# Fitting an antibody to the loops of an NYN domain protein

How do you grip a surface that is mostly loop? This site, on an NYN domain-containing protein from Actinomycetes, mixes prolines and other nonpolar residues with charged side chains and exposed backbone. A binder has to cover the greasy parts while making up for the water it strips from the polar ones.

Target sequence: MHDHTVQDHTVQVLIDADNLDVPRLRLLIATLEAVPSRDVVIAGVPAALEALDWPPQAQVLPASGWQGADLLLARAYRTDDQPLLLATGDGDFAQLARRHPGTVLVVGGTSSRSRTLTGPRITTTDPAADGGAQLRSWLDRQAML

Starting antibody Fv: VH: QVQLQESGPGLVKPSETLSLTCTVSGFSMSKYGLHWVRQAPGKGLEWLGVIYNGGRTYYNTPFTSRLTISVDTSKNQFSLKLSSVTAADTAVYYCARGYNYRGLHWGQGTLVTVSS VL: EIVLTQSPDFQSVTPKEKVTITCRASQSVGLNLHWYQQKPDQSPKLLIKHASTLESGIPSRFSGSGSGTDFTLTINSLEAEDAATYYCQQGLNNRFTFGQGTKLEIK

The two are predicted to dock like this:
């Protein structure tokens, strides 16, 4: 039993700490702590990473001067048909989000989020708009599957 | 006032199970990785494993068949069990809390001697 | 597995001198590299987190630098109390490893 760590591995989570404001990131972190999530990866500059207490098992990738958060997250991304949570408003992720075989939730501010983060399997949510309710509902549905 | 304190028997017979407990205060165990690390006399630090909230564990490869780490949240404790010990398992055992990019904060350590 | 190799294994130094200890990772760890001080019969104490950030309460004579695979701990103007063993550590992919240690003695 103890060598058999059972977790819900149905969601991949990629967080761009440089491209989403601290209040929205706090709501996202609180929600992730309340529900199981699969492989959480956060990238950003050290100052952005130090601003928050991330989930303790998450992979935290500090960005260096020649390698930005978007490149680190793109390299960490796994192509599979599991659900993807993408926390950024940055349009540089639009092709990644559109190409992902499974469903995608884009977490970002309504007014600051790139319009290119849309597609037939892409849902968007602004956790500041509803206190994270839609985010929580989406995550709960993935954990049930 | 973050504190971690190891406790358990200082002497264990070969082939038996080494069992240690870390009692914590001043922080929420659910917010950190909870680690065990050991140091044989005169040797360097050897990571044994970590447990996270929800029970997920990662063990150092040589120990995967002998090591169990567990949490008792009602007592603010997490524990180590290492089965089938030999003299090579004689070491100071440390518990620690970690945050993956902020490093480890350590307990005081407890010496465990494996001897007949 | 990411192996951390420190250099030197041992160094005997005069007080007030500058000391440099290196840590080389077998593959890139980015900035996720930490330094610890362990005095005789004590537990390790965190000095430097994520390559270059001093932990609260650590004297400013300690500094860290590097990224990727090559890291350095520097002690400017060594004090007698700095006689200890120093370790680097990384934890990518929830697999934690330590360097083999560097022992400093004061002449």
């Amino acid at each position: 039993m103890h060598d058999h760590t059972v977790q819900d591995h149905t969601v991949q989570v990629l967080i761009d700490a440089d491209n989403l404001d601290v209040p929205r990131l706090r709501l996202l972190i609180a929600t992730l702590e309340a529900v199981p999530s699969r492989d959480v990866v956060i990238a950003g500059v050290p100052a952005a990473l130090e601003a928050l207490d991330w989930p303790p098992q998450a992979q935290v990738l500090p960005a260096s001067g020649w390698q930005g958060a978007d490149l680190l997250l793109a390299r960490a991304y796994r192509t599979d048909d599991q659900p993807l949570l993408l926390a950024t408003g940055d349009g540089d992720f639009a092709q990644l989000a559109r190409r992902h075989p499974g469903t995608v939730l884009v977490v970002g501010g309504t007014s600051s989020r790139s319009r290119t983060l849309t597609g037939p399997r892409i849902t968007t949510t602004d956790p500041a708009a509803d206190g994270g309710a839609q985010l929580r509902s989406w995550l709960d549905r993935q954990a049930m599957l | 006032q973050v504190q971690l304190q190891e406790s358990g028997p200082g002497l264990v017979k070969p082939s038996e199970t080494l069992s240690l407990t870390c009692t914590v205060s001043g922080f929420s165990m659910s917010k950190y990785g909870l680690h065990w690390v050991r140091q044989a006399p005169g040797k360097g630090l050897e990571w044994l494993g970590v447990i996270y909230n929800g029970g997920r564990t990662y063990y150092n490869t040589p120990f995967t068949s002998r090591l169990t780490i567990s949490v008792d949240t009602s007592k603010n404790q997490f524990s180590l069990k290492l089965s089938s010990v030999t003299a090579a398992d004689t070491a100071v055992y440390y518990c620690a809390r970690g945050y993956n990019y902020r490093g480890l904060h350590w307990g005081q350590g407890t010496l465990v001697t494996v001897s007949s | 597995e990411i192996v951390l190799t420190q250099s030197p294994d041992f160094q005997s130094v005069t007080p007030k001198e500058k000391v440099t200890i290196t840590c080389r990772a077998s593959q890139s760890v980015g900035l996720n590299l930490h330094w610890y001080q362990q005095k005789p019969d004590q537990s390790p104490k965190l000095l430097i987190k994520h390559a270059s950030t001093l932990e609260s309460g650590i004297p400013s004579r300690f500094s860290g630098s590097g990224s990727g695979t090559d890291f350095t701990l520097t002690i400017n103007s060594l004090e007698a109390e700095d006689a200890a063993t120093y370790y680097c550590q990384q934890g990518l992919n929830n697999r934690f490893t330590f360097g083999q240690g560097t022992k400093l003695e004061i002449k």

All structures and outcomes here come from a computer model, and no binding has been measured at the bench.

H: and L: mark the antibody's heavy and light chains, each numbered sequentially and not by an antibody scheme. Residues without a prefix belong to the target. Each mutant is built on the best design so far, called the parent, and compared with it.

## 1. H:T57→S + L:N32→Q + L:N93→I

H:T57 in CDR-H2 only grazes H2. L:N32 in CDR-L1 hydrogen-bonds to the V60 backbone and rests against P62, while L:N93 in CDR-L3 bonds to Q59 through its own backbone.

The mutant is far inferior by the score, so the starting design stays. The model cannot place it reliably. A longer amide may miss V60, but any of the replacements could be responsible.

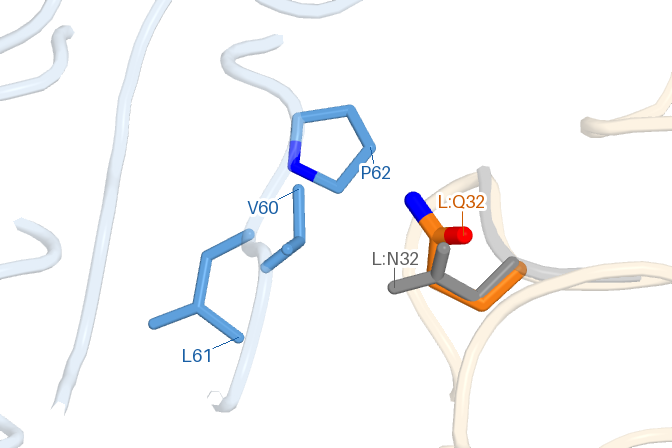
L:N32→Q near V60, L61 and P62, overlaid on the parent's pose, with the old side chain gray, the new one orange and the target blue. These views use one predicted model apiece and draw its polar contacts as dashes; a bond that most other predictions lack is treated as absent in the text.

## 2. H:R56→V

H:R56 in CDR-H2 makes only glancing contact with H9.

By the score this mutant is superior, and it becomes the parent. Valine sits against R38 and the pose shifts. H:N53 gains a hydrogen bond to the E33 backbone and H:Y99 reaches P56, while CDR-H3 gives up some contact with L49, E50 and V60. Removing a positive charge near R38 plausibly helps.

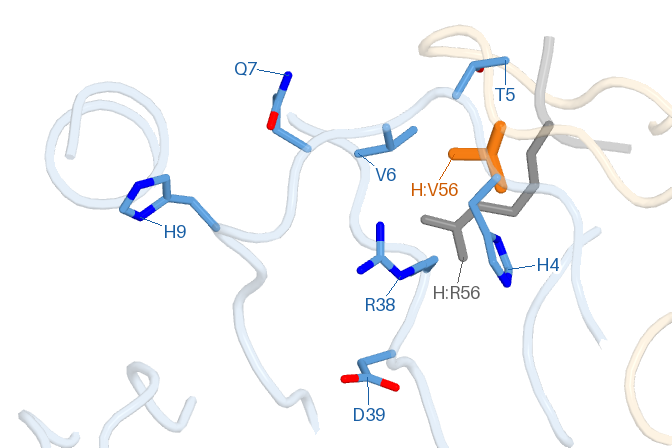
H:R56→V with H9, R38 and D39.

## 3. H:V56→F + H:Y59→R + H:Y99→W

In CDR-H2, H:V56 touches R38 and H:Y59 lies against D3. H:Y99 in CDR-H3 covers D53 and P56.

The combination is far superior by the score, and all three replacements carry forward. H:F56 spreads across P36, S37 and R38, H:R59 forms a salt bridge with D3, and H:W99 retains P56. Elsewhere, H:K31 pairs with E33 and H:Y58 hydrogen-bonds to R38. Broader packing and better charge matching are likely reasons, though no single replacement can take the credit.

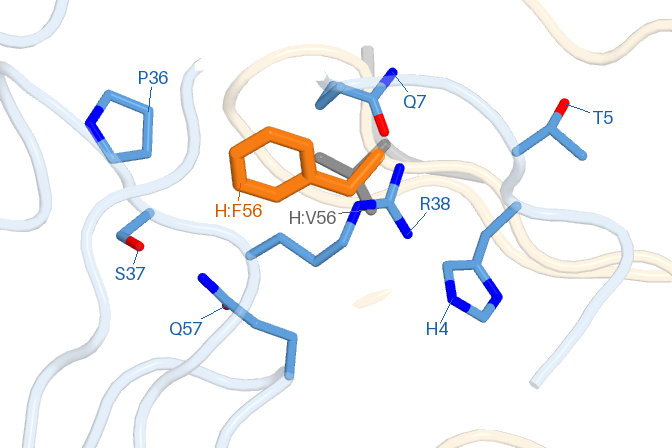
H:V56→F with P36, S37 and R38.

## 4. H:F56→K

The parent's ring lies along P36, S37 and R38.

Lysine proves far inferior by the score and is dropped. It contacts H4 instead, and the bond from H:Y58 to R38 disappears. A flexible cation is probably a poor substitute for a flat, neutral face beside a target arginine.

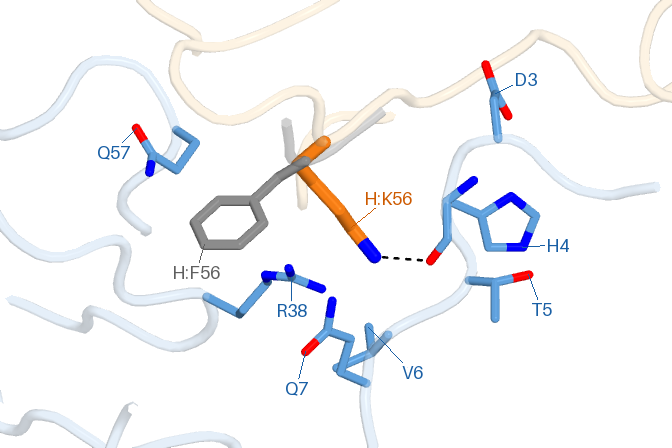
H:F56→K with H4, Q7 and R38.

## 5. H:S30→H + H:Y101→F + L:H50→Y

H:S30 in CDR-H1 hydrogen-bonds to E33. H:Y101 in CDR-H3 bonds to the W54 backbone and nestles against W54 and V60. L:H50 in CDR-L2 brushes E50.

This set is far inferior by the score, and the parent stands. H:H30 hardly reaches E33, and H:K31 loses its salt bridge there. H:F101 leaves W54 and touches L49, E50, V60 and P62, while L:Y50 meets P46 and hydrogen-bonds to E50. The new contacts apparently cannot repay the losses at E33 and W54.

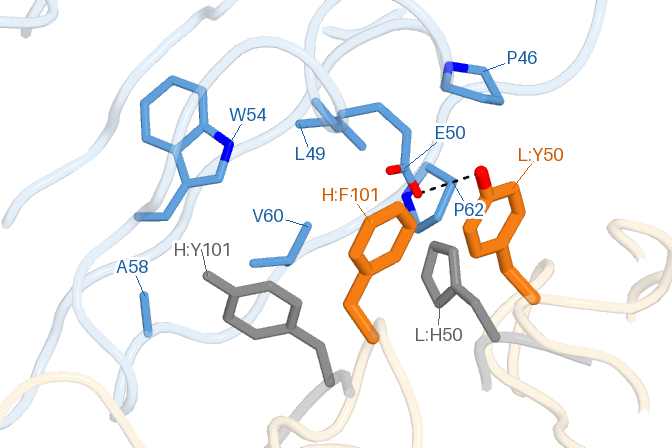
H:Y101→F and L:H50→Y with P46, E50, W54 and V60.

## 6. H:N100→T

H:N100 in CDR-H3 makes a backbone-to-backbone hydrogen bond with P56 and also bonds to the backbone of Q57 and A58.

The result is inferior by the score and is not kept. Threonine preserves the P56 and A58 bonds but merely leans on Q57, and the H:K31 salt bridge goes. Its short hydroxyl side chain probably cannot span the loop as the amide does.

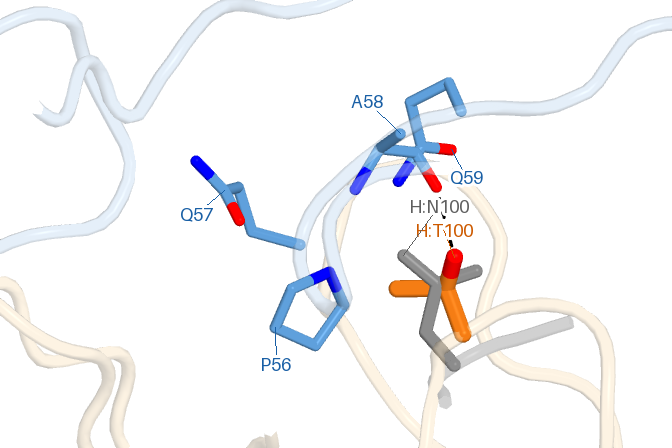
H:N100→T with P56, Q57, A58 and Q59.

## 7. L:R95→Y

L:R95 in CDR-L3 has only marginal contact with D3.

Mutant and parent are about level by the score, so the parent stays. Tyrosine finds no lasting partner, which suggests that neither side chain contributes much here.

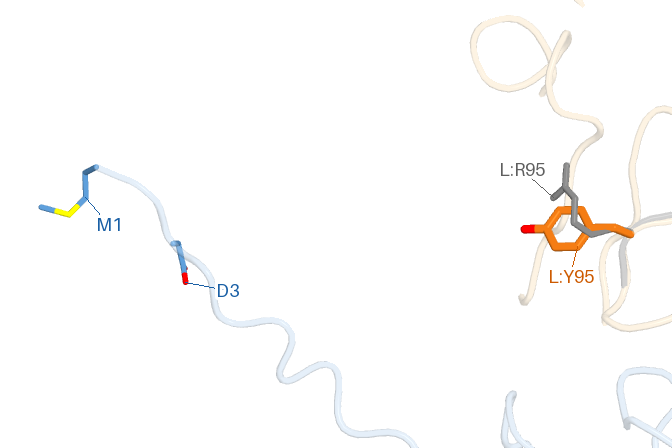
L:R95→Y with M1 and D3.

## 8. H:S30→R + H:R59→Y + H:W99→R

H:S30 hydrogen-bonds to E33, H:R59 pairs with D3, and H:W99 rests on P56.

By the score this is roughly a tie, and the parent is retained. H:R30 forms a salt bridge with E33. H:R99 keeps P56, pairs with D53 and bonds to the W54 backbone. However, H:Y59 lets go of D3, and H:N100 and H:Y101 lose bonds to the target backbone. Gains and losses seem to cancel.

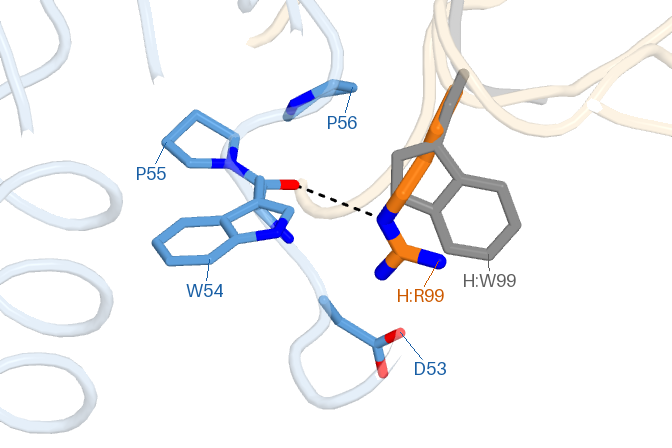
H:W99→R with D53, W54, P55 and P56.

## 9. H:F56→R + H:W99→R + L:N94→D

H:F56 covers P36 through R38, and H:W99 touches P56. L:N94 in CDR-L3 sits against Q57 and bonds to its backbone.

Far inferior by the score, this mutant is discarded. No dependable pose emerges, so contacts cannot explain why. Possible costs include losing the aromatic rings and exchanging an amide for a carboxylate, which cannot donate a hydrogen bond.

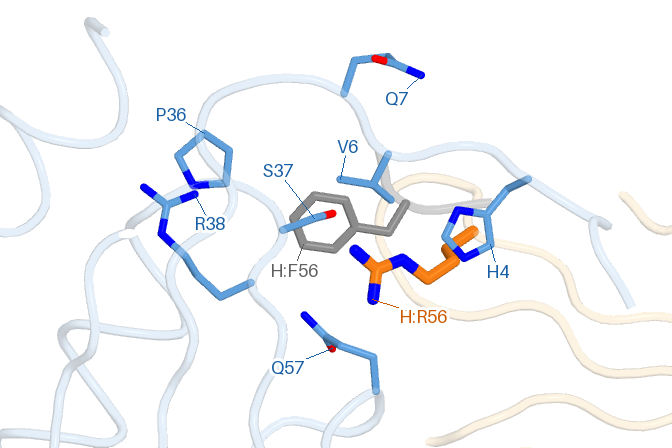
H:F56→R with P36, S37 and R38.

## 10. H:Y101→F

H:Y101 touches W54 and V60 and bonds to the W54 backbone. This replacement removes only its hydroxyl.

That leaves the mutant far inferior by the score, and tyrosine stays. The model no longer settles on a trustworthy pose. The hydroxyl probably anchors CDR-H3 to W54, and its loss alone could account for mutant 5.

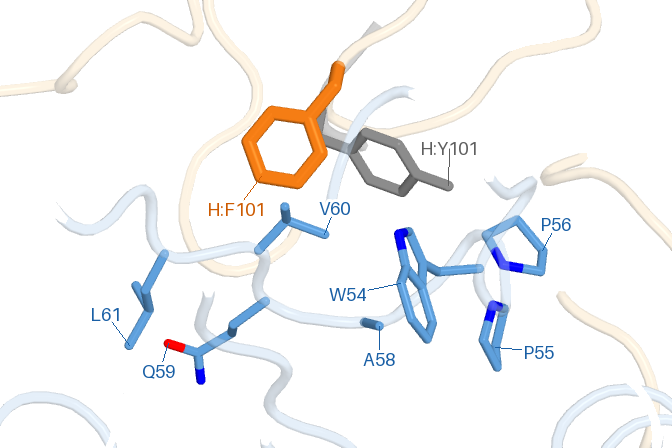
H:Y101→F overlaid on the parent's pose, with W54, A58 and V60.

## 11. H:F56→R

The ring that spans P36, S37 and R38 reverts to the starting arginine.

The reversion is far inferior by the score and is set aside. Arginine bonds to the R38 backbone and forms a salt bridge with D39, but H:S30, H:K31 and H:N53 each lose contacts with E33. As with lysine, a cation seems unable to replace the ring's packing, even with a new ion pair.

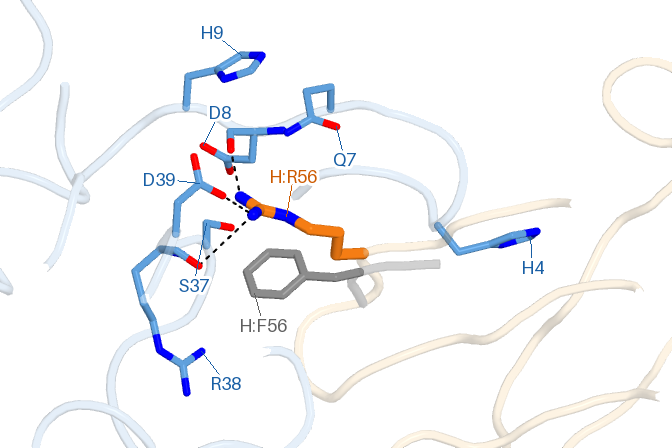
H:F56→R with S37, R38 and D39.

## 12. H:G54→M

H:G54 in CDR-H2 just skims P36.

By the score, methionine is far inferior, so glycine remains. The new side chain lies against P36, while H:S30 loses its hydrogen bond to E33. That modest change hardly explains the drop. The loop may need glycine's small size or unusual backbone freedom.

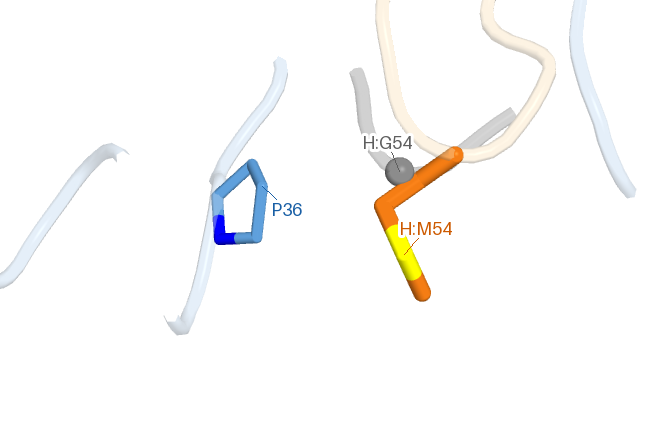
H:G54→M with P36.

## 13. H:G98→V

H:G98 in CDR-H3 is in faint contact with P56.

The mutant comes out far inferior by the score and is not adopted. Valine has no stable target contact and the pose moves. The light chain picks up R75 and Q59, while H:S30 and H:K31 lose their bonds to E33. A branched side chain may reshape CDR-H3 and so tilt the antibody.

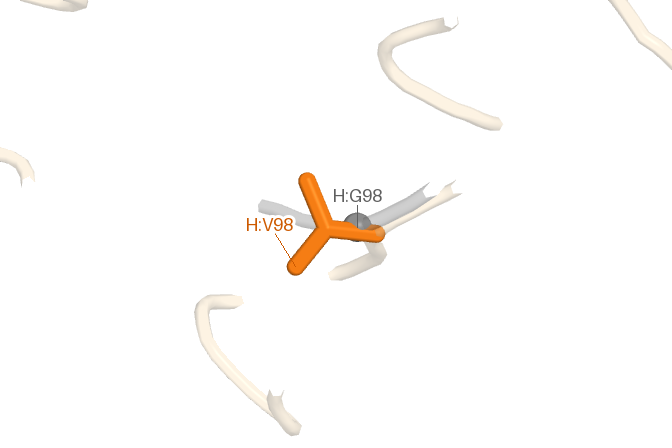
H:G98→V with the parent overlaid on the new pose and no target residue near enough to draw.

## 14. H:F56→R + H:R59→Y + H:N100→P

H:F56 lies over P36 through R38, H:R59 pairs with D3, and H:N100 bonds along the backbone from P56 to A58.

This combination is far inferior by the score, leaving the parent in place. Its pose is uncertain. H:F56→R is already costly alone, and proline, lacking both a backbone NH and a side-chain amide, probably disrupts the bonds at H:100 too.

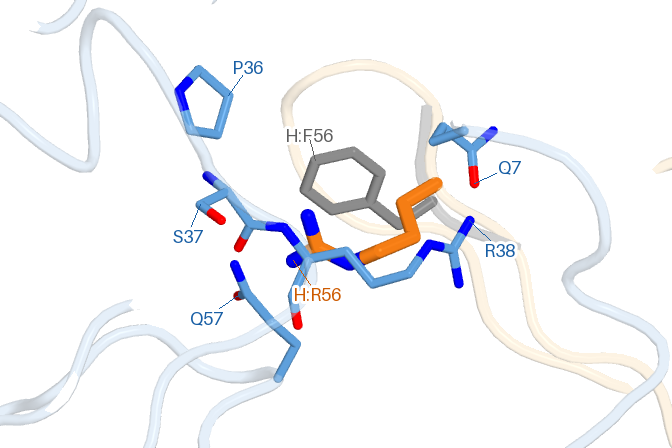
H:F56→R overlaid on the parent's pose, with P36, S37 and R38.

## 15. H:Y101→F + L:H50→G + L:R95→Q

H:Y101 engages W54 and V60, whereas L:H50 and L:R95 only graze E50 and D3, respectively.

The parent holds, as the mutant is far inferior by the score. There is no reliable placement to inspect. The missing hydroxyl could suffice, so this says little about the light-chain replacements.

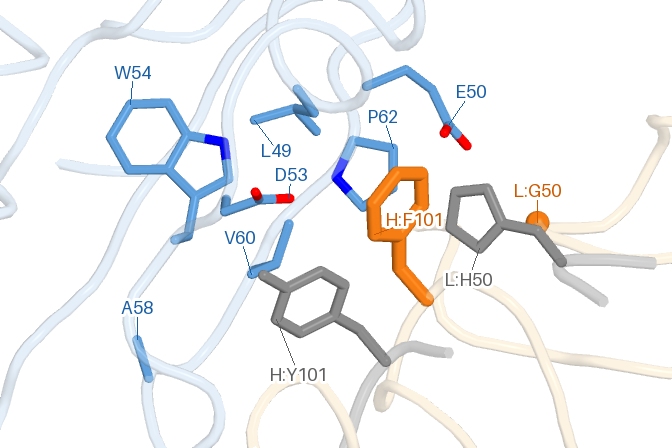
H:Y101→F and L:H50→G with E50, W54 and V60.

## 16. H:R59→Y + H:N100→S + H:Y101→F

H:R59 supplies the D3 salt bridge, while H:N100 and H:Y101 hold the backbone of the loop from W54 to A58.

By the score the mutant is far inferior, and it is rejected. The model finds no convincing pose. Losing the H:Y101 hydroxyl is again a likely cause, perhaps compounded by serine's shorter reach and the missing charge at H:59.

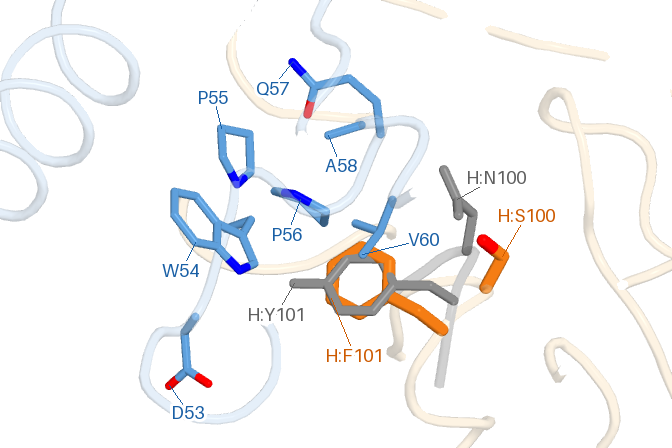
H:Y101→F and H:N100→S overlaid on the parent's pose, with W54, P56, Q57 and A58.

## The resulting design and what the target wants

The best design is mutant 3, far superior to the start by the score. Its net replacements are H:R56→F + H:Y59→R + H:Y99→W.

Final sequence: VH: QVQLQESGPGLVKPSETLSLTCTVSGFSMSKYGLHWVRQAPGKGLEWLGVIYNGGFTYRNTPFTSRLTISVDTSKNQFSLKLSSVTAADTAVYYCARGWNYRGLHWGQGTLVTVSS VL: EIVLTQSPDFQSVTPKEKVTITCRASQSVGLNLHWYQQKPDQSPKLLIKHASTLESGIPSRFSGSGSGTDFTLTINSLEAEDAATYYCQQGLNNRFTFGQGTKLEIK

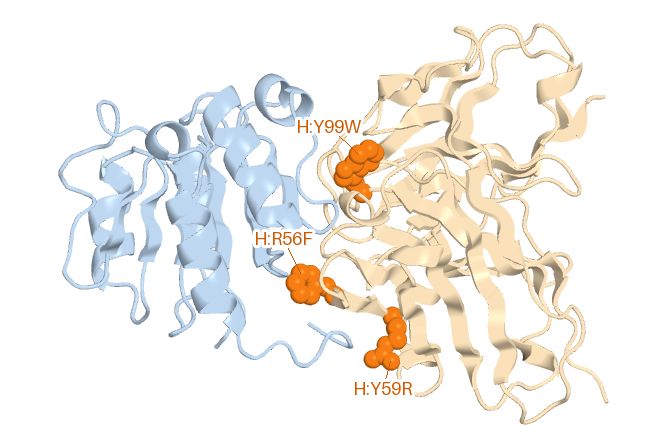
The whole final complex, with the target pale blue, the binder pale orange and the side chains that differ from the start as orange spheres.

The predictions favor a CDR-H3 that hydrogen-bonds to the exposed backbone from W54 to A58. That means tyrosine with its hydroxyl at H:101, and asparagine over threonine at H:100. H:Y52, H:W99 and L:N94 surround the same loop, and H:R102 pairs with D53. At H:56 they favor a neutral, nonpolar side chain, with phenylalanine covering P36 through R38 in the best design.

Around this core, the modelled interface meets acids with donors and cations: H:S30 and H:K31 at E33, and H:R59 at D3. There is some latitude, since H:30, H:59 and H:99 can change together with little net effect, and L:95 accepts tyrosine.

The predictions argue against lysine or arginine at H:56, phenylalanine at H:101, and bulk in place of H:G54 or H:G98. A new contact does little for predicted binding if it costs the hold on E33 or on the target's loop backbone.